Q: The target is an FMN-binding, pyridoxamine 5'-phosphate oxidase-related protein from Thermodesulfobacteriota: MDSAQLEAYFRDTTGSGILSTASSDGRVNSALYAKPRFFEDGSVAFIMLDRLSHHYVTSNPHAAYLFLEDAEGYRGVRLHLRKLREERNTPRIEELLTESGRGYVGNKDRYLVFFAIEQVLPLVSPAQDTTS

The starting design is a 94-residue minibinder: SPDFAFLNLDVEEVDLESLAALFRRGARFLRRDVREGRVSRRRRRQYARLARRWARLAREAAAAAASDDSPEEKRRKFERALAEHEEIVRELNQ

Here is the predicted structure of the unmutated complex.
């Protein structure tokens, strides 16, 4: 699935997402996150507060995003991500929050953290062999 | 169950649409467990009540997401919905 197909999938599919991050020494965190935002260079981005997810991706660029479709069962996708760059407290962040219906205005730092998509997997791996 | 474990995660940067989906899944999870007899008689009323709360929160979040509400109104509705969700999860975890 290429970036354009993935963007269309998220646009057309409701669901809930989880972003997992890790410290440099391998401690793991998971938190609920809205769908990623897609950019022309093929990157995706999440808005992060100055909390554990952001602390972890500052020292360890690897993350995973698990998306569970709003339906019975366990359909969805998993993204393996690598941090590329970030922005802090820019007008673009406020625009993105408004567009998503999150409309957050406050005194807390916000980061728009960009990731390369290294791999796209189904949420539940399909059976490849009935003997495994 | 994987559905219940998913509902216990911390929420960082989600939107009203994502909350509505989460709440619908929570309501479906609790209703299924009651219907299939997977909870004690003592907990059946609790699960039914919490499922109704999640169903109401889902409808409100979806309506707010689709509305012409100002960004500030959407933020207020988001924060209120999230706080009520967290109370439901705490009750389920006791």
């Amino acid at each position: 699935m290429d970036s354009a197909q993935l963007e269309a999938y998220f646009r057309d599919t409701t669901g809930s997402g989880i972003l997992s991050t890790a410290s440099s020494d391998g401690r793991v965190n998971s938190a609920l996150y809205a769908k990623p935002r897609f950019f022309e260079d093929g990157s995706v981005a999440f808005i992060m507060l100055d909390r554990l997810s952001h602390h972890y991706v500052t020292s360890n660029p690897h993350a995973a995003y698990l998306f569970l479709e709003d339906a019975e069962g366990y359909r969805g996708v998993r993204l393996h991500l690598r941090k590329l760059r970030e922005e802090r407290n820019t007008p673009r962040i406020e625009e993105l929050l408004t567009e998503s219906g999150r409309g957050y205005v406050g005194n807390k730092d916000r980061y728009l953290v960009f990731f390369a998509i290294e791999q796209v997997l189904p949420l539940v791996s399909p059976a490849q062999d009935t003997t495994s | 169950s994987p559905d219940f474990a998913f509902l216990n995660l911390d929420v960082e940067e989600v939107d009203l649409e994502s909350l509505a989906a989460l709440f619908r899944r929570g309501a479906r999870f609790l209703r299924r467990d009651v219907r299939e007899g997977r909870v004690s008689r003592r907990r059946r009323r609790q699960y039914a009540r919490l499922a109704r709360r999640w169903a109401r929160l889902a409808r409100e979040a979806a309506a707010a997401a689709a509305s012409d509400d100002s960004p500030e109104e959407k933020r207020r509705k988001f924060e209120r919905a999230l706080a009520e969700h967290e109370e439901i999860v705490r009750e389920l975890n006791q």

Where do they meet?

A: A binder loop runs along the target's strand at Ala31 to Tyr33, pairing backbone to backbone. The binder's first helix covers target Ile18, Leu32 and Leu68, its second offers arginines to Asp70 and Glu72, and its fourth reaches the loop around Arg102. All structures here are predicted, and every binding outcome is computed from them rather than measured.

Q: What does D10G do in the binder's loop?

A: Predicted binding is essentially unchanged. Asp10 hydrogen-bonds to target Leu32 through its backbone, and glycine does the same, so the acidic side chain appears dispensable. The substitution is not kept.

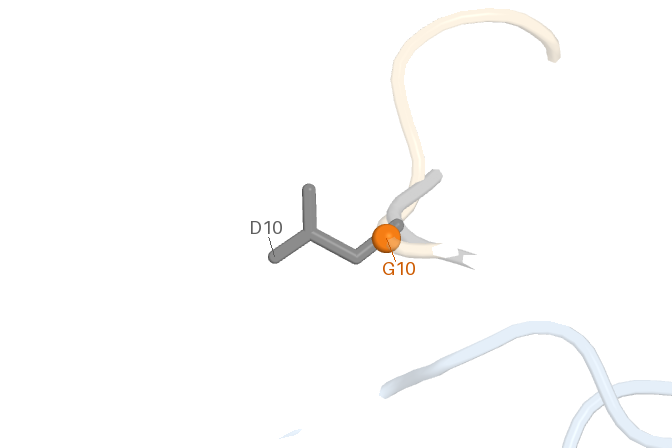
D10G, with the old side chain gray and the new residue orange; target residues, blue in other close-ups, are too distant to be drawn. Throughout, dashed lines are the polar contacts of just the one model drawn; a bond that most other predictions lack is treated as absent in the text.

Q: And V14K, further along that loop?

A: Predicted affinity decreases. Val14 rests against target Leu32 and Tyr33, where a long, charged lysine may be hard to accommodate. The variant has no reliable pose, so its new contacts are unknown.

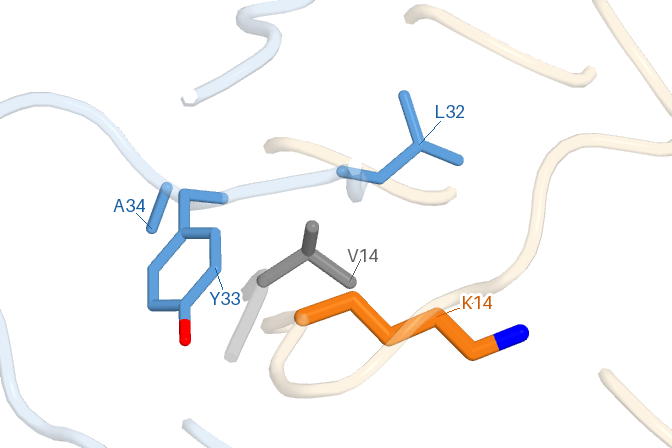
V14K beside target Leu32, Tyr33 and Ala34.

Q: How does D3K+D10M+L22T fare?

A: It comes out behind the starting design in the prediction. Originally, first-helix Asp3 touches target Tyr74, while Asp10 and second-helix Leu22 use their backbones to bond with target Leu32 and Ser16, respectively. The variant cannot be placed with confidence, and no single substitution can be blamed.

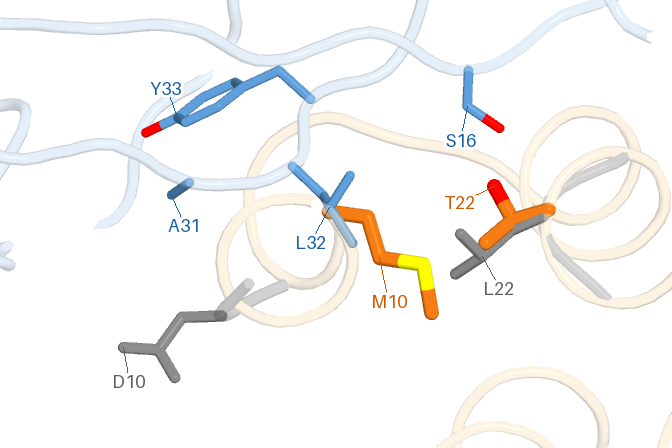
D10M and L22T laid onto the earlier design's pose, with target Ser16, Ala31, Leu32 and Tyr33.

Q: What about R75F in the fourth helix?

A: Predicted binding stays about level, so the starting design remains the best so far. Arg75 lies against target Gly103; phenylalanine keeps that contact and adds Tyr104. Meanwhile binder Phe6 loses target Leu68, which may offset the added packing.

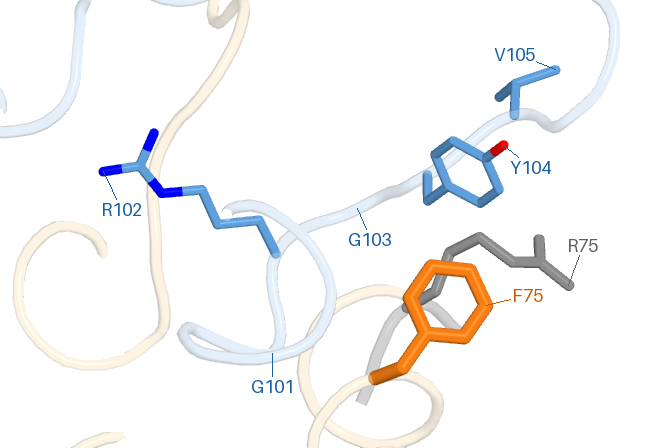
R75F with the target stretch from Gly101 to Val105.

Q: What happens with E13D+A21R+R32I?

A: Predicted binding is reduced. In the starting loop, Glu13 contacts target Tyr33, Ile47 and Leu49, bonds to the Ala34 backbone and forms a salt bridge with Arg102. In the second helix, Ala21 fits against target Gly15 and Asp70, and Arg32 pairs with Glu72. Shorter reach, crowding or a lost charge pair could each matter, but there is no dependable pose to check.

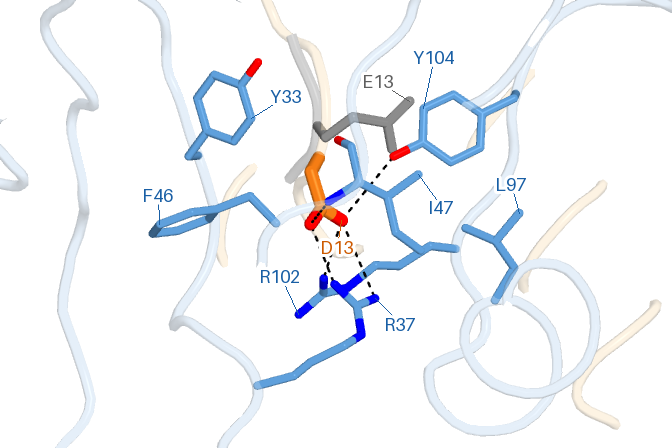
E13D among target residues including Tyr33, Ile47 and Arg102.

Q: And E12P+R25K+R32N?

A: This combination is predicted to diminish binding. The binder loop's Glu12 hydrogen-bonds to target Leu32, Tyr33 and Ser53, second-helix Arg25 bonds to the target backbone at Glu69, Ala71 and Gly73, and Arg32 supplies its salt bridge. Proline has no backbone NH, lysine offers fewer donors and asparagine is uncharged. Any of these might hurt, though the variant's placement is uncertain.

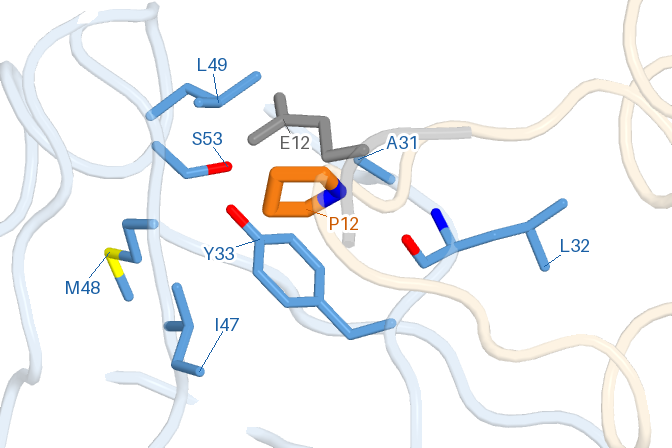
E12P laid onto the earlier design's pose, near target residues including Leu32, Tyr33 and Ser53.

Q: Where does V14P+A21F+K74R land?

A: Behind the starting design in the prediction. It alters the residues touching target Leu32 and Tyr33 (Val14), Gly15 and Asp70 (Ala21), and Gly101 (fourth-helix Lys74). Proline could strain the loop, or phenylalanine crowd alanine's space, but no trustworthy pose emerges and the effects cannot be separated.

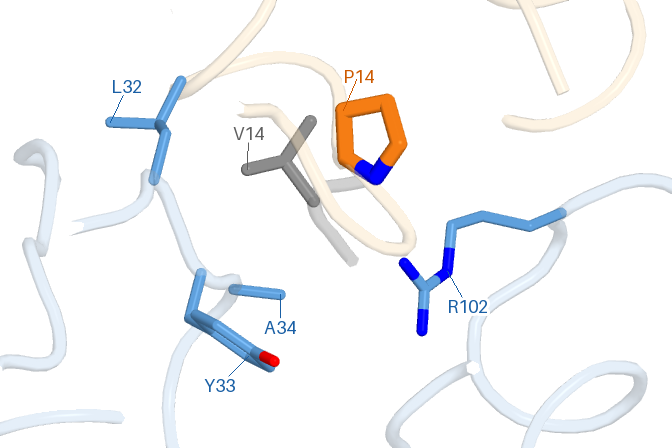
V14P with target Leu32, Tyr33, Ala34 and Arg102.

Q: What does F6L do in the first helix?

A: Predicted affinity increases greatly, making this the best design so far. Phe6 contacts target Ser16, Ile18, Leu32 and Leu68, whereas leucine keeps only Ile18 and Leu32. Elsewhere, however, binder Glu13 gains a backbone hydrogen bond to target Leu32, and binder Leu22 settles against that same residue. The smaller hydrophobic side chain may let the rest of the binder seat better.

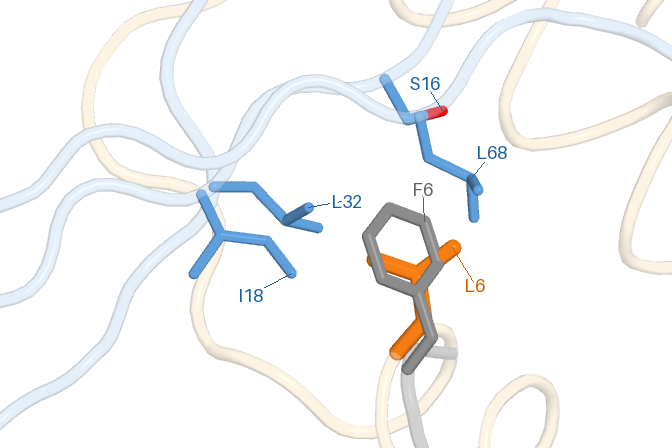
F6L with target Ser16, Ile18, Leu32 and Leu68.

Q: With Leu6 carried forward, what about R28Y in the second helix?

A: Predicted binding is reduced. Arg28 forms a salt bridge with target Asp70 and touches Ala71, while tyrosine finds no lasting contact. Binder Pro2 also loses target Tyr74, and Leu22 loses target Leu32. A neutral ring seems a poor replacement for a positive charge beside this acidic loop.

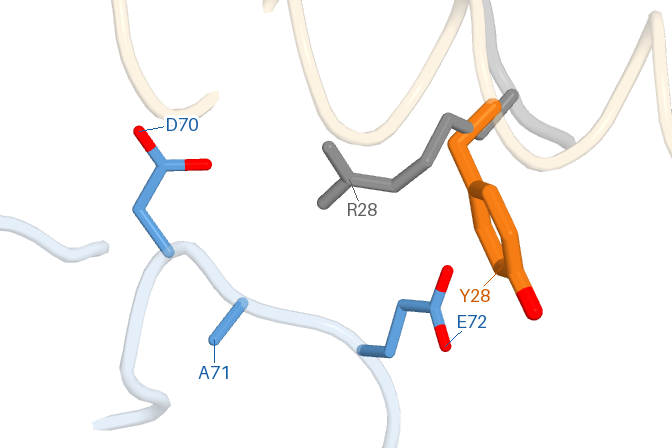
R28Y with target Asp70, Ala71 and Glu72.

Q: How does V14S compare with the best design so far?

A: It comes out far ahead in the prediction and is kept. Valine lies against target Leu32 and Tyr33, its backbone bonding to Arg102; serine only grazes Ala34 and Arg102. The contacts do not explain the gain. Since lysine fares poorly here in the starting design, small size may matter more than polarity alone.

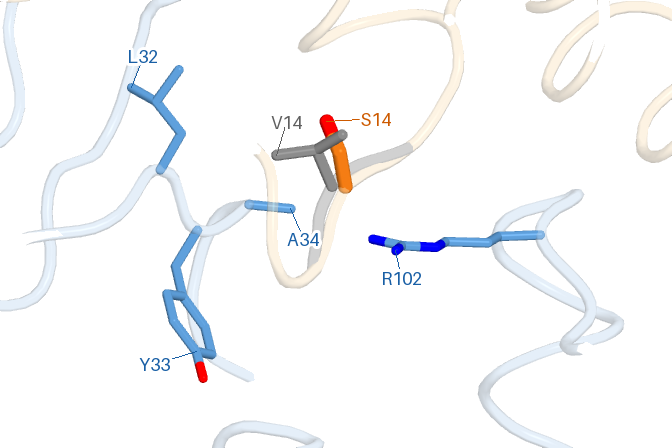
V14S beside target Leu32, Tyr33, Ala34 and Arg102.

Q: On top of F6L+V14S, what does R24K do in the second helix?

A: Predicted affinity decreases sharply, although both side chains form a salt bridge with target Asp70. Binder Glu17 loses its hydrogen bond to target Thr14 and Ala21 its contact with Asp70, while binder Leu6 gains target Ser16 and Arg28 bonds to the Asp70 backbone. Arginine's broad, flat tip may position the helix better, though these shifts hardly account for so large a drop.

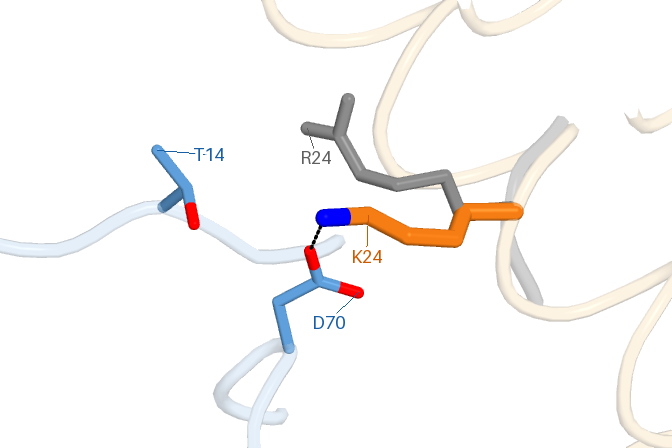
R24K with target Thr14 and Asp70.

Q: And P71L in the fourth helix?

A: Predicted binding is about the same, and proline stays. Pro71 touches target Thr98, whereas leucine touches Gly101, apparently trading one modest contact for another.

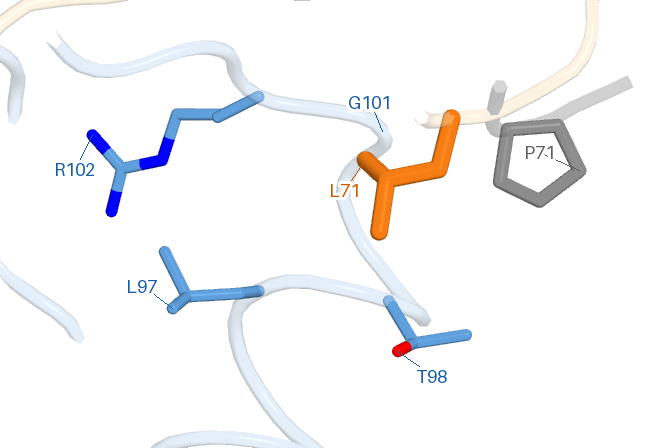
P71L near target Leu97, Thr98, Gly101 and Arg102.

Q: What comes of D10P+A65L+R75E?

A: It is predicted to boost binding and becomes the best design so far. Pro10 retains the backbone bond to target Leu32 and adds packing against Ala31. Position 65, in the third helix, has no stable target contact before or after. Glu75 gives up arginine's backbone bond to target Gly101 but still touches Gly103, bonds to its backbone and forms a salt bridge with Arg102.

Elsewhere, binder Leu6, Glu12 and Ser14 gain contacts with target Ser16, Arg51 and Arg102, respectively, while Glu17 loses its bond to target Thr14. The new charge pair is a plausible contributor, but no variant isolates it.

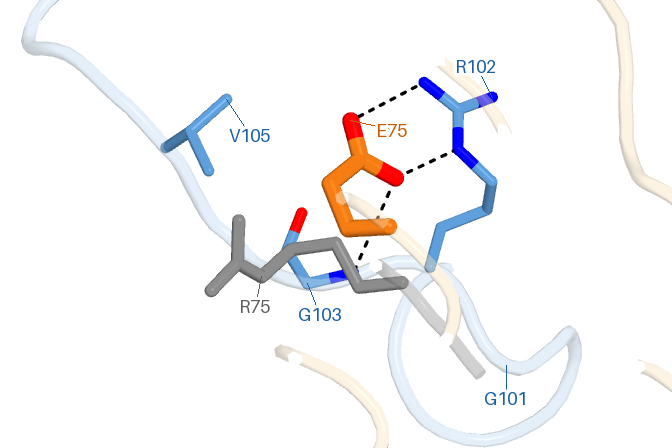
R75E with target Gly101, Arg102, Gly103 and Val105.

Q: From there, what does D15F do in the loop?

A: Predicted binding is greatly reduced. Asp15 only brushes target Ala34 and Arg102, and the variant has no reliable pose, so contacts offer little explanation. A small, charged residue may support the loop's shape in a way that a bulky ring cannot.

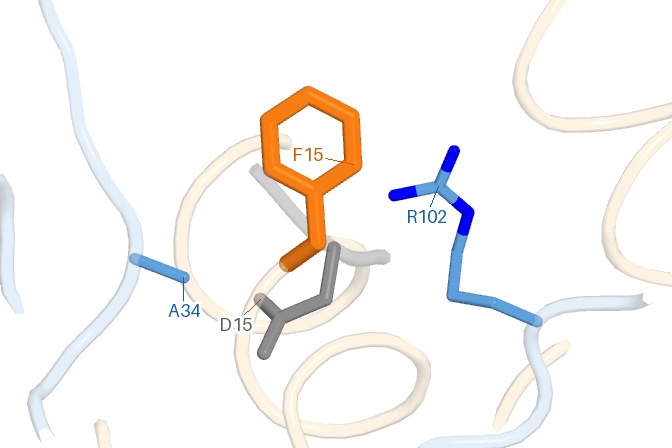
D15F laid onto the earlier design's pose, with target Ala34 and Arg102.

Q: How about L6H+L22H+R28A?

A: That variant falls far behind in the prediction. Leu6 touches target Ser16 and Ile18, and Arg28 engages Asp70 and Ala71; neither replacement holds a steady contact. His22 still meets target Leu32, as leucine does. Binder Asp3 also loses its bond to target Tyr74, and Leu9 its packing against Leu32. Lost hydrophobic contact and lost charge pairing may both contribute, in unknown shares.

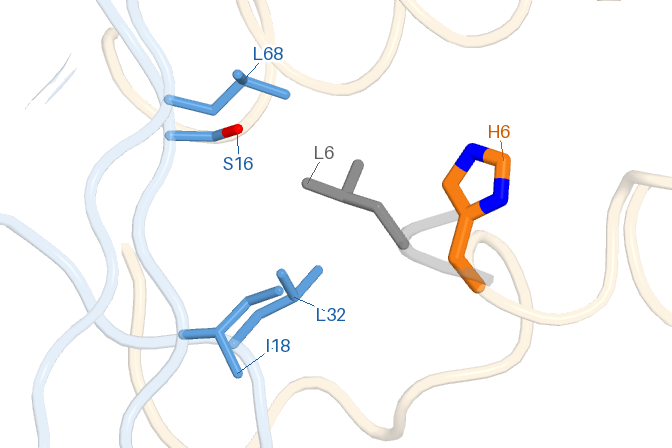
L6H with target Ser16, Ile18, Leu32 and Leu68.

Q: And E13I in the loop?

A: Predicted affinity decreases steeply. Glu13 makes backbone hydrogen bonds with target Leu32, Tyr33 and Ala34, bonds to the Ala34 backbone through its side chain, and lies against Tyr33 and Ile47. Isoleucine merely touches Leu32. Binder Asp3, Leu9 and Ser18 also lose contacts with target Tyr74, Ser30 and Ala34, respectively. The branched, nonpolar side chain cannot hydrogen-bond and seems to disturb the backbone pairing too.

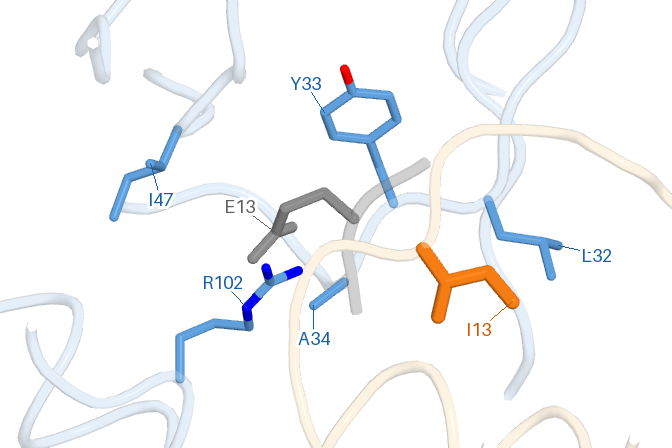
E13I with target Leu32, Tyr33, Ala34, Ile47 and Arg102.

Q: Which design is best overall?

A: The one carrying F6L+D10P+V14S+A65L+R75E, whose predicted binding is greatly improved over the start and whose interface is modelled with confidence: SPDFALLNLPVEESDLESLAALFRRGARFLRRDVREGRVSRRRRRQYARLARRWARLAREAAAALASDDSPEEKERKFERALAEHEEIVRELNQ

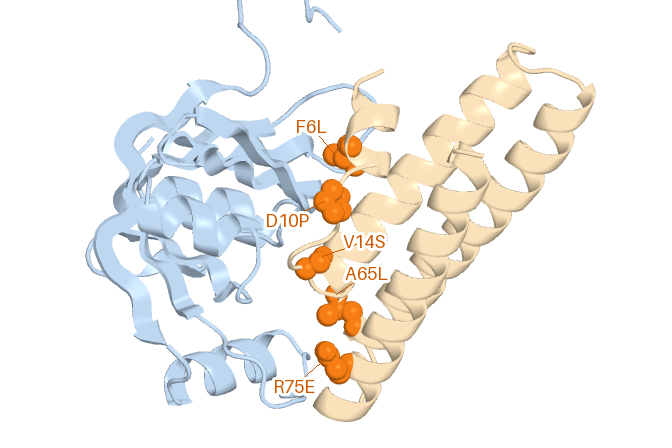
The whole complex, with the target pale blue, the binder pale orange and side chains that differ from the start as orange spheres.

Q: What does this target want from a binder?

A: The predictions favor a loop paired with the target backbone from Leu32 to Ala34, with binder Glu12 and Glu13 adding side-chain hydrogen bonds. Position 10 keeps its backbone bond as aspartate, glycine or proline, and position 14 does best with the small serine. Aliphatic side chains at binder positions 6, 9, 11 and 22 cover the target patch around Ile18 and Leu32, with leucine much preferred to phenylalanine at 6.

They also favor complementary charges on either side. Binder Arg24 and Arg28 pair with target Asp70, while Arg25 bonds to the neighboring backbone. In the best design, binder Glu17 meets target Lys35 and Glu75 meets Arg102, although neither pair is tested alone.

The substitutions to avoid, going by the predictions, are isoleucine at 13, lysine at 14, phenylalanine at 15, tyrosine at 28 and even the charge-preserving lysine at 24.